# Designing a nanobody against NrdH-redoxin

Target, NrdH-redoxin from Actinomycetota: MSPLLRRKSPEPADRTVTLVAKPGCHLCDEAREVIVRVTAELGAAFEEKDITQDEELYRRYWEQIPVTLVDGRQHDFWRVDESRLRKALGA

Starting nanobody (VHH): QVQLVESGGGLVQAGGSLRLSCAASGFDISTANVAWYRQAPGKEREWVAAINIKFDETKYADSVKGRFTISRDNAKNTVYLQMNSLKPEDTAVYYCYVVYDDEYWGQGTQVTVSA

Modelled complex:
């Protein structure tokens, strides 16, 4: 991916929030609720990855589930602070 | 700019104690998530303990539970790891890891536990 304007932060619509989660995880459900609401409001993309389907994700993140990534970089774990997420997305 | 400076490492005999400090600058730690990781020679970096400061929640790896305590002093913008009943297998470089608006790593501090 080419940098857009080099010195300007990406718009929320250009950002992707990834939830790294697993089935049957109540904290993951709580995190998902916050992320879905914020990304829908700001127009950012949302995707979810199941840690049990990816050995590298499991090895890297299993003790921190749920993990929230913004554009592939770790942003939060266990809980999602809505204010910090909005800030990370440029709002 | 965000900076993390670990301190408090050193050489200690088995059964001893050390307190590690992670002093942060460039942001207010009071709403951050902070973790300690460690890496022994030839091994992958492993998670040790973490605190979600806003929610005042802590969690520990099974190997250190009951021996290590993570805490913070928001006024000093600092997180601590109190390590008690140290064992030779605790020997590693310990890293402060902070998640605020991005992820940040400290430079590491060496802990060596002699038998």
């Amino acid at each position: 991916m080419s940098p857009l304007l080099r010195r300007k932060s990406p718009e929320p619509a250009d950002r992707t929030v990834t939830l790294v989660a697993k089935p049957g995880c109540h904290l993951c459900d709580e995190a998902r609720e916050v992320i879905v609401r914020v990304t829908a409001e700001l127009g950012a993309a949302f995707e979810e990855k199941d840690i049990t389907q990816d050995e590298e994700l499991y090895r890297r993140y299993w003790e921190q589930i749920p993990v929230t990534l913004v554009d592939g970089r770790q942003h939060d774990f266990w809980r999602v602070d809505e204010s910090r997420l909005r800030k990370a997305l440029g709002a | 700019q965000v900076q993390l400076v670990e301190s408090g490492g050193g050489l200690v005999q088995a059964g001893g104690s050390l307190r590690l400090s992670c002093a942060a600058s460039g942001f207010d730690i009071s709403t951050a998530n902070v973790a300690w990781y460690r890496q022994a020679p030839g091994k992958e970096r492993e998670w040790v303990a973490a605190i979600n400061i806003k929610f005042d929640e802590t969690k520990y790896a099974d190997s250190v539970k009951g021996r290590f305590t993570i805490s913070r002093d928001n006024a000093k913008n600092t997180v601590y790891l109190q390590m008690n009943s140290l064992k030779p297998e605790d020997t590693a470089v310990y890293y402060c890891y902070v998640v605020y608006d991005d992820e940040y790593w400290g430079q590491g501090t060496q802990v060596t536990v002699s038998a």

The site on the target comprised a strand from Arg73 to Phe77, the following loop from Trp78 to Asp81, and helical residues including Arg59, Arg60, Glu63, Gln64 and Arg84. Numbering runs sequentially along each chain and follows no antibody scheme.

All structures were computed, and every statement about binding rests on a predicted score for the interface, with nothing measured. Each variant carried one new mutation and was compared with its parent, the best design up to that point.

## CDR3 along the target's strand

Val99Arg reduced predicted binding. The parent's valine lay against the target's Gln74 and His75, and its backbone hydrogen-bonded to Arg84. With arginine, the complex could not be modelled reliably. A long, charged side chain may fit poorly where a compact one rested on the strand.

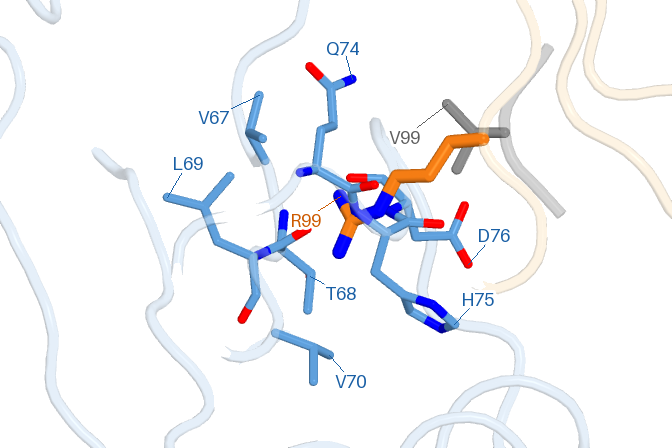
Val99Arg laid onto the parent's pose near target Gln74, His75 and Asp76, with the old side chain gray, the new one orange and target residues blue. Only one of the repeated predictions is pictured each time, with dashes for its possible hydrogen bonds; the description keeps to bonds found in a majority of the models.

Glu103Lys was also computed to be unfavorable. The glutamate only grazed the target's Arg73 and Gln74, yet the lysine variant had no dependable binding geometry. Those light contacts explain little, though reversing the charge near the target's Arg60 and Arg73 could have introduced repulsion.

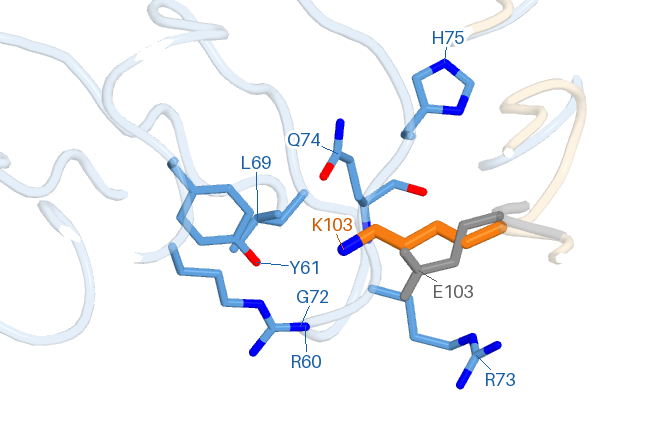
Glu103Lys laid onto the parent's pose near target Arg60, Arg73 and Gln74.

## CDR2 and the target's Phe77–Asp81 stretch

The Lys54Gly variant was expected to be a weaker binder. Lysine had rested against the target's Asp81 and formed a salt bridge with it. Glycine has no side chain to do either, which probably explains why the variant's placement on the target was uncertain.

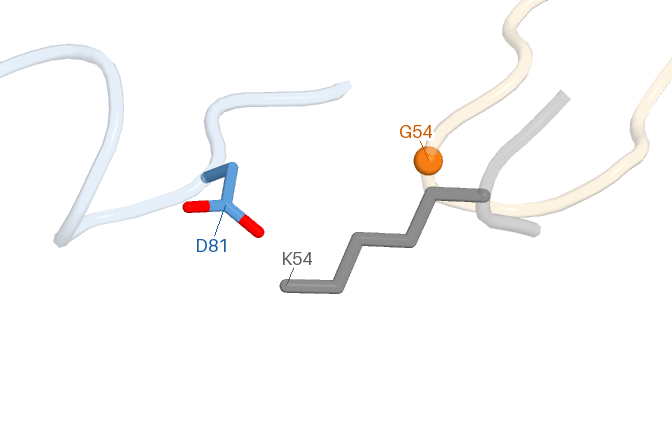
Lys54Gly beside target Asp81.

Phe55Leu was inferior by the score. The phenylalanine had lain against the target's Arg79, and leucine yielded no convincing complex. An aromatic ring offers arginine a broad, flat face that a branched aliphatic group cannot, so hydrophobicity alone may have been insufficient.

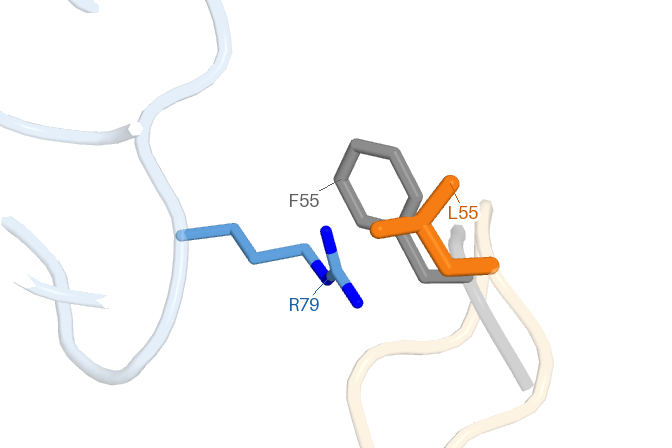
Phe55Leu beside target Arg79.

Ala50Ile was predicted to be harmful. The alanine's methyl group sat directly against the target's Phe77, and the isoleucine variant could not be positioned with confidence. The larger, branched side chain plausibly crowded an already close fit.

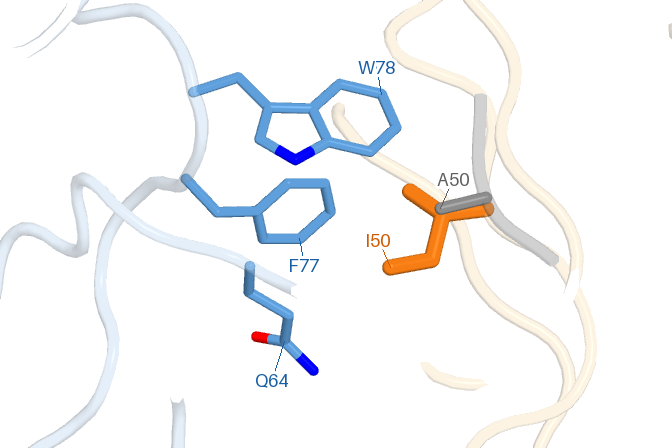
Ala50Ile near target Gln64, Phe77 and Trp78.

With Phe55Lys, predicted binding fell. The mutation replaced the ring that met the target's Arg79 with a flexible, positively charged chain, and the binding mode was left unresolved. Like charges may have contributed, but neutral leucine had also scored below the parent, so loss of the ring was the simpler explanation.

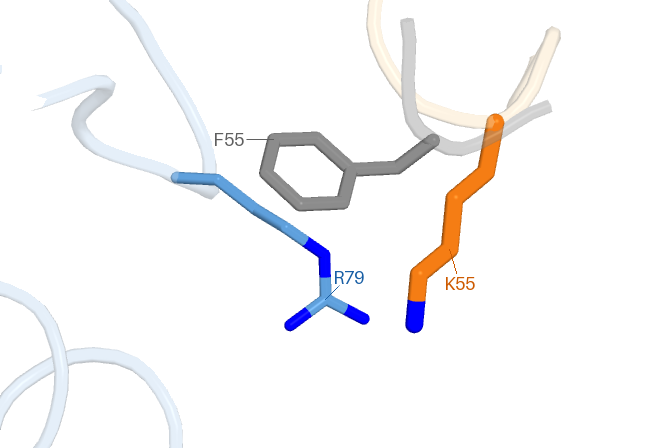
Phe55Lys beside target Arg79.

Ala50Phe gave a weaker predicted binder. Although phenylalanine could in principle stack with the target's Phe77, which the alanine touched, no trustworthy arrangement emerged. Together with the isoleucine result, this suggested little spare room at position 50.

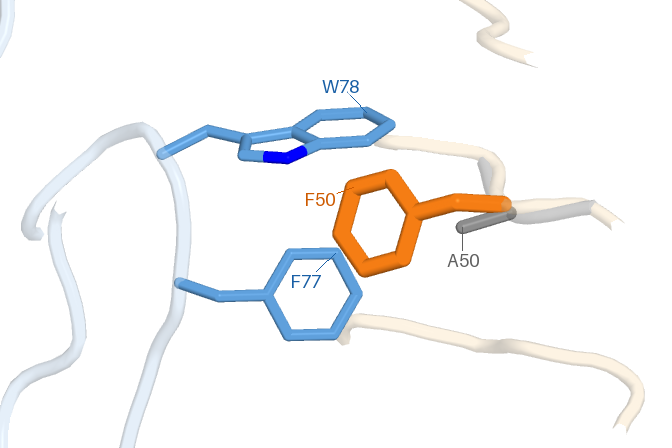
Ala50Phe laid onto the parent's pose near target Phe77 and Trp78.

Asn52Leu was computed to be unfavorable. Asparagine had nestled against the target's Trp78, whereas the leucine variant lacked a well-defined complex. The two side chains are similar in size, so the amide's flat shape or its ability to hydrogen-bond may have mattered.

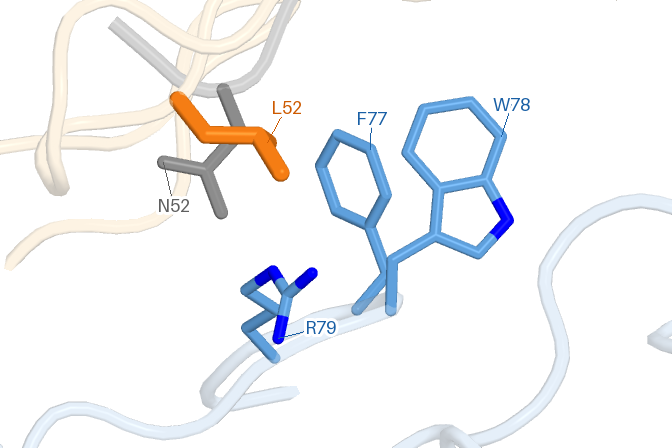
Asn52Leu near target Phe77, Trp78 and Arg79.

## Around the target's Arg84 and Asp81

Tyr100Glu lowered predicted binding. The tyrosine lay against the target's Arg84 and hydrogen-bonded to it through the backbone. Glutamate might have paired with that arginine, but the model found no secure fit. Opposite charge apparently could not replace the ring's packing or its influence on the shape of CDR3.

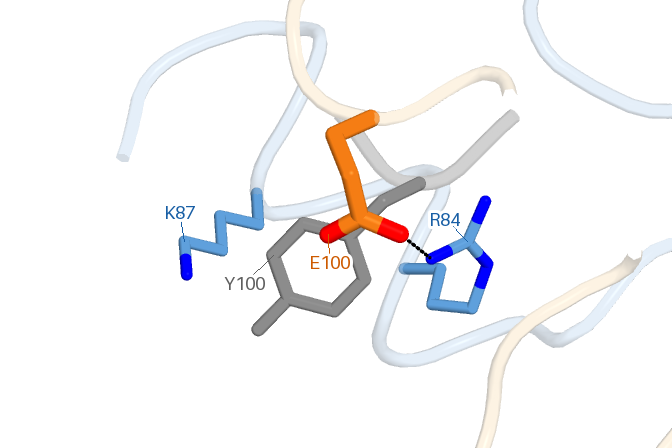
Tyr100Glu near target Arg84 and Lys87.

Lys54Arg improved predicted binding. Arginine kept the lysine's packing and salt bridge with the target's Asp81 and also reached Arg84. The broader guanidinium group may have covered more surface while preserving the charge pair, enough to offset the loss of the backbone hydrogen bond from the binder's Val99 to Arg84. This variant became the parent.

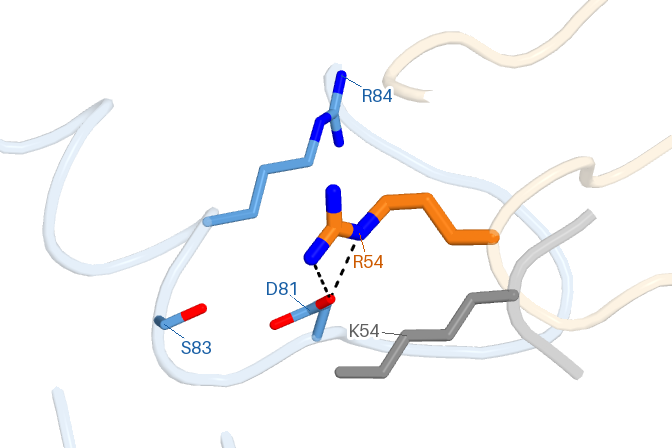
Lys54Arg near target Asp81, Ser83 and Arg84.

## CDR3 and CDR1 across the target's Gln64 and strand

Tyr97Glu was expected to make a much stronger binder. In the parent, the tyrosine hydrogen-bonded to the target's Gln74, while the glutamate merely brushed Gln64 and Gln74. These contacts did not account for so large a gain. Shedding a bulky ring may have helped, as may adding negative charge near the target's Arg60. The mutation was carried forward alongside Lys54Arg.

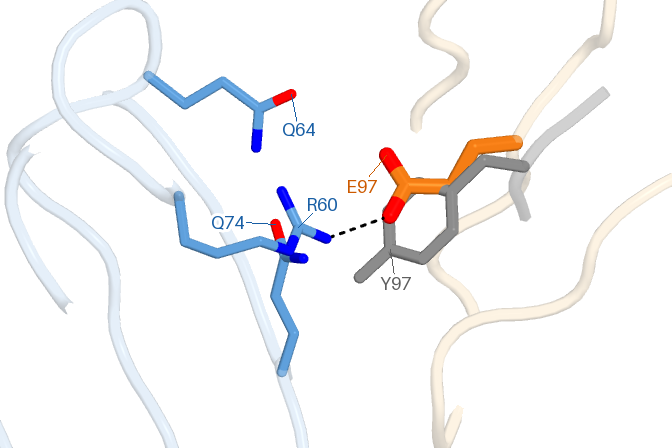
Tyr97Glu near target Arg60, Gln64 and Gln74.

Asn33Ser, in CDR1, was predicted to be helpful. Both side chains hydrogen-bonded to the target's Asp76 and lay against Phe77, so the contacts offered no clear reason. Perhaps the shorter serine made the same bond with less crowding. It joined the two earlier mutations in the new parent.

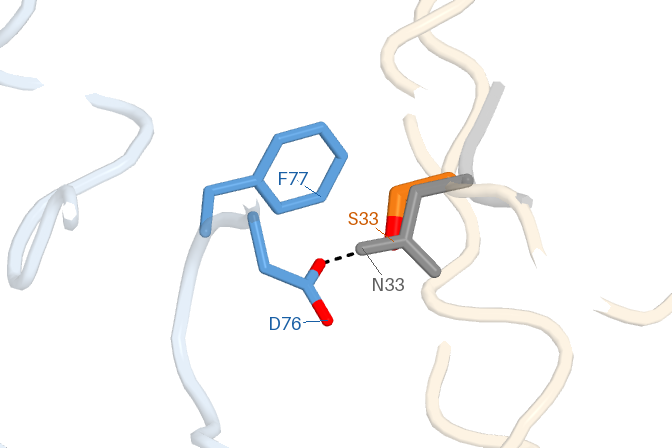
Asn33Ser beside target Asp76 and Phe77.

The reversion Glu97Tyr was inferior by the score. In this parent, the glutamate had come to hydrogen-bond with the target's Gln64. Tyrosine instead leaned on Gln64 and regained its hydrogen bond to Gln74. Glutamate was thus favored with either asparagine or serine at binder position 33, and it stayed.

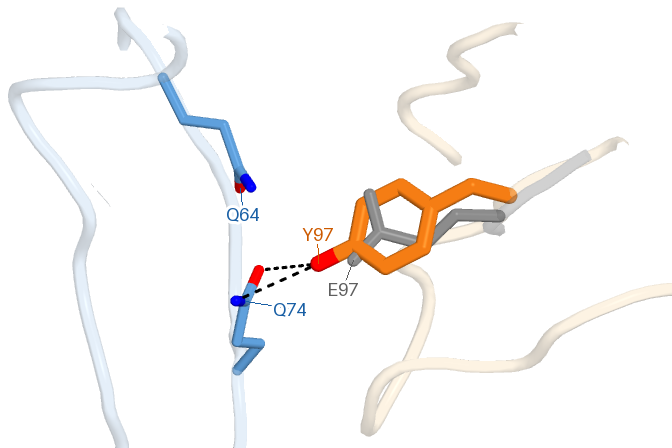
Glu97Tyr near target Gln64 and Gln74.

Asp101Gln reduced predicted binding. Aspartate had been in faint contact with the target's Arg73 and Gln74, and glutamine retained only the faint contact with Gln74. Removing a negative charge near Arg73 was a possible cause, in line with Glu103Lys, although no salt bridge was lost at this position.

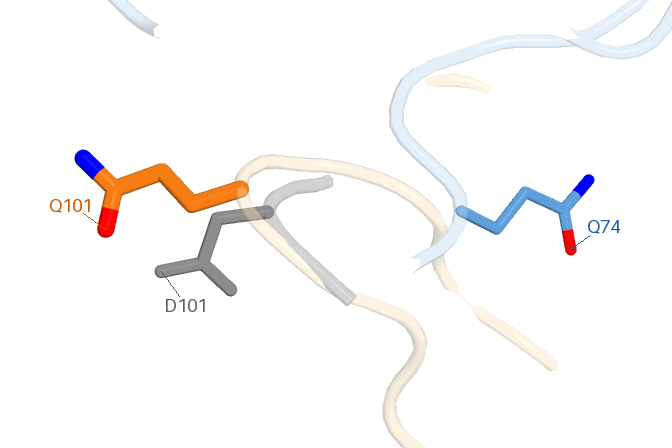
Asp101Gln near target Gln74.

Val34Leu left predicted binding essentially unchanged. Valine and leucine each had only marginal contact with the target's Phe77, so this conservative exchange probably lay too far from the interface to matter. The parent kept its valine.

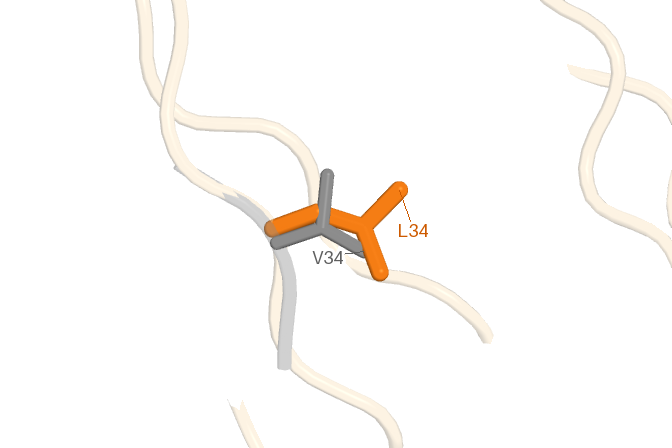
Val34Leu, with no target residue close enough to be drawn.

Tyr100Pro was computed to be strongly unfavorable. The backbone hydrogen bond to the target's Arg84 disappeared, and proline settled against His75 instead. Neighboring contacts shifted too. The binder's Val99 gained contact with the target's Asp76, while its Asp102 stopped packing against Arg73 and took over the salt bridge to Arg60 from Glu103. Proline's constrained backbone probably reshaped CDR3, and, as with glutamate, the loop may have depended on the tyrosine to sit well against Arg84.

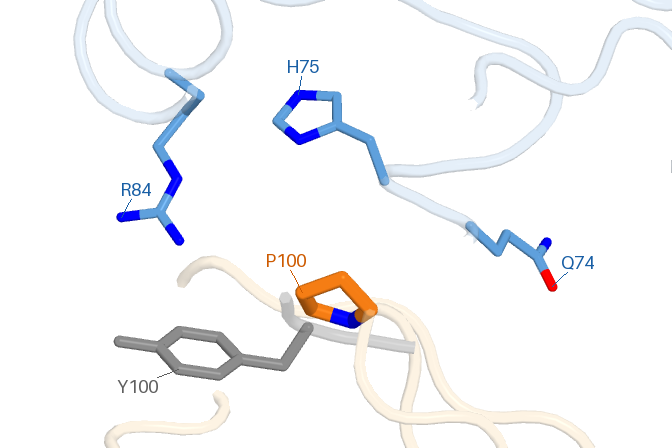
Tyr100Pro near target Gln74, His75 and Arg84.

## The final complex

The best design combined Asn33Ser, Lys54Arg and Tyr97Glu. Its predicted binding was far better than that of the starting nanobody, and its interface was modelled with confidence.

Final nanobody: QVQLVESGGGLVQAGGSLRLSCAASGFDISTASVAWYRQAPGKEREWVAAINIRFDETKYADSVKGRFTISRDNAKNTVYLQMNSLKPEDTAVYYCEVVYDDEYWGQGTQVTVSA

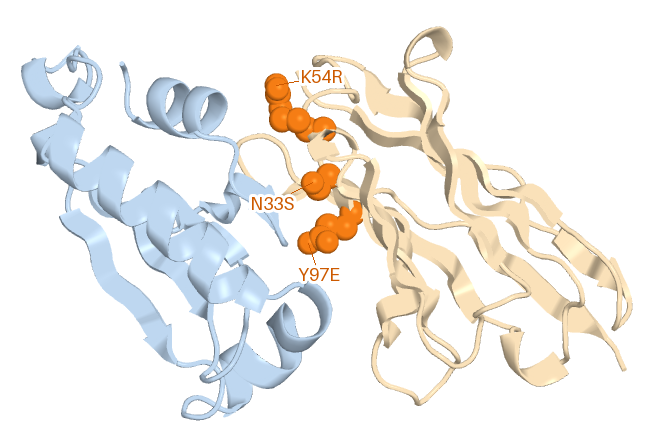
The whole final complex, with the target pale blue, the binder pale orange and the side chains that differ from the start as orange spheres.

## What the target wants from a binder

Over the target's Asp76, Phe77 and Trp78, the predictions favored small side chains. Ser33 hydrogen-bonded to Asp76, and Ala50 fitted against both aromatic rings. Asn52 lay on Trp78 and, in the final model, hydrogen-bonded to Asp76 and the backbone of Phe77. Further along, the preferred residues were an aromatic Phe55 over the target's Arg79 to Asp81 and a long, positive side chain at 54, ideally arginine, paired with Asp81.

In CDR3, the predictions favored a compact Val99 on the target's strand and Tyr100 with its backbone bonded to Arg84. Around these they favored acidic residues: Glu97 toward the target's Gln64, Asp101 near Arg73, and Glu103 paired with Arg60. Position 97 gave the largest computed gain.

Other binder residues contributed contacts but were never varied, so their preferences remained open. Thr31 met the target's Arg84, Tyr37 met Gln64, Trp47 met Glu63, Glu57 paired with Arg79, Lys59 lay on Trp78, and Asp102 touched Arg73 and Gln74.

The predictions argued against bulk at binder position 50, leucine at 52, glycine at 54, loss of the ring at 55, positive charge at 99 or 103, loss of the acid at 101, and glutamate or especially proline at 100.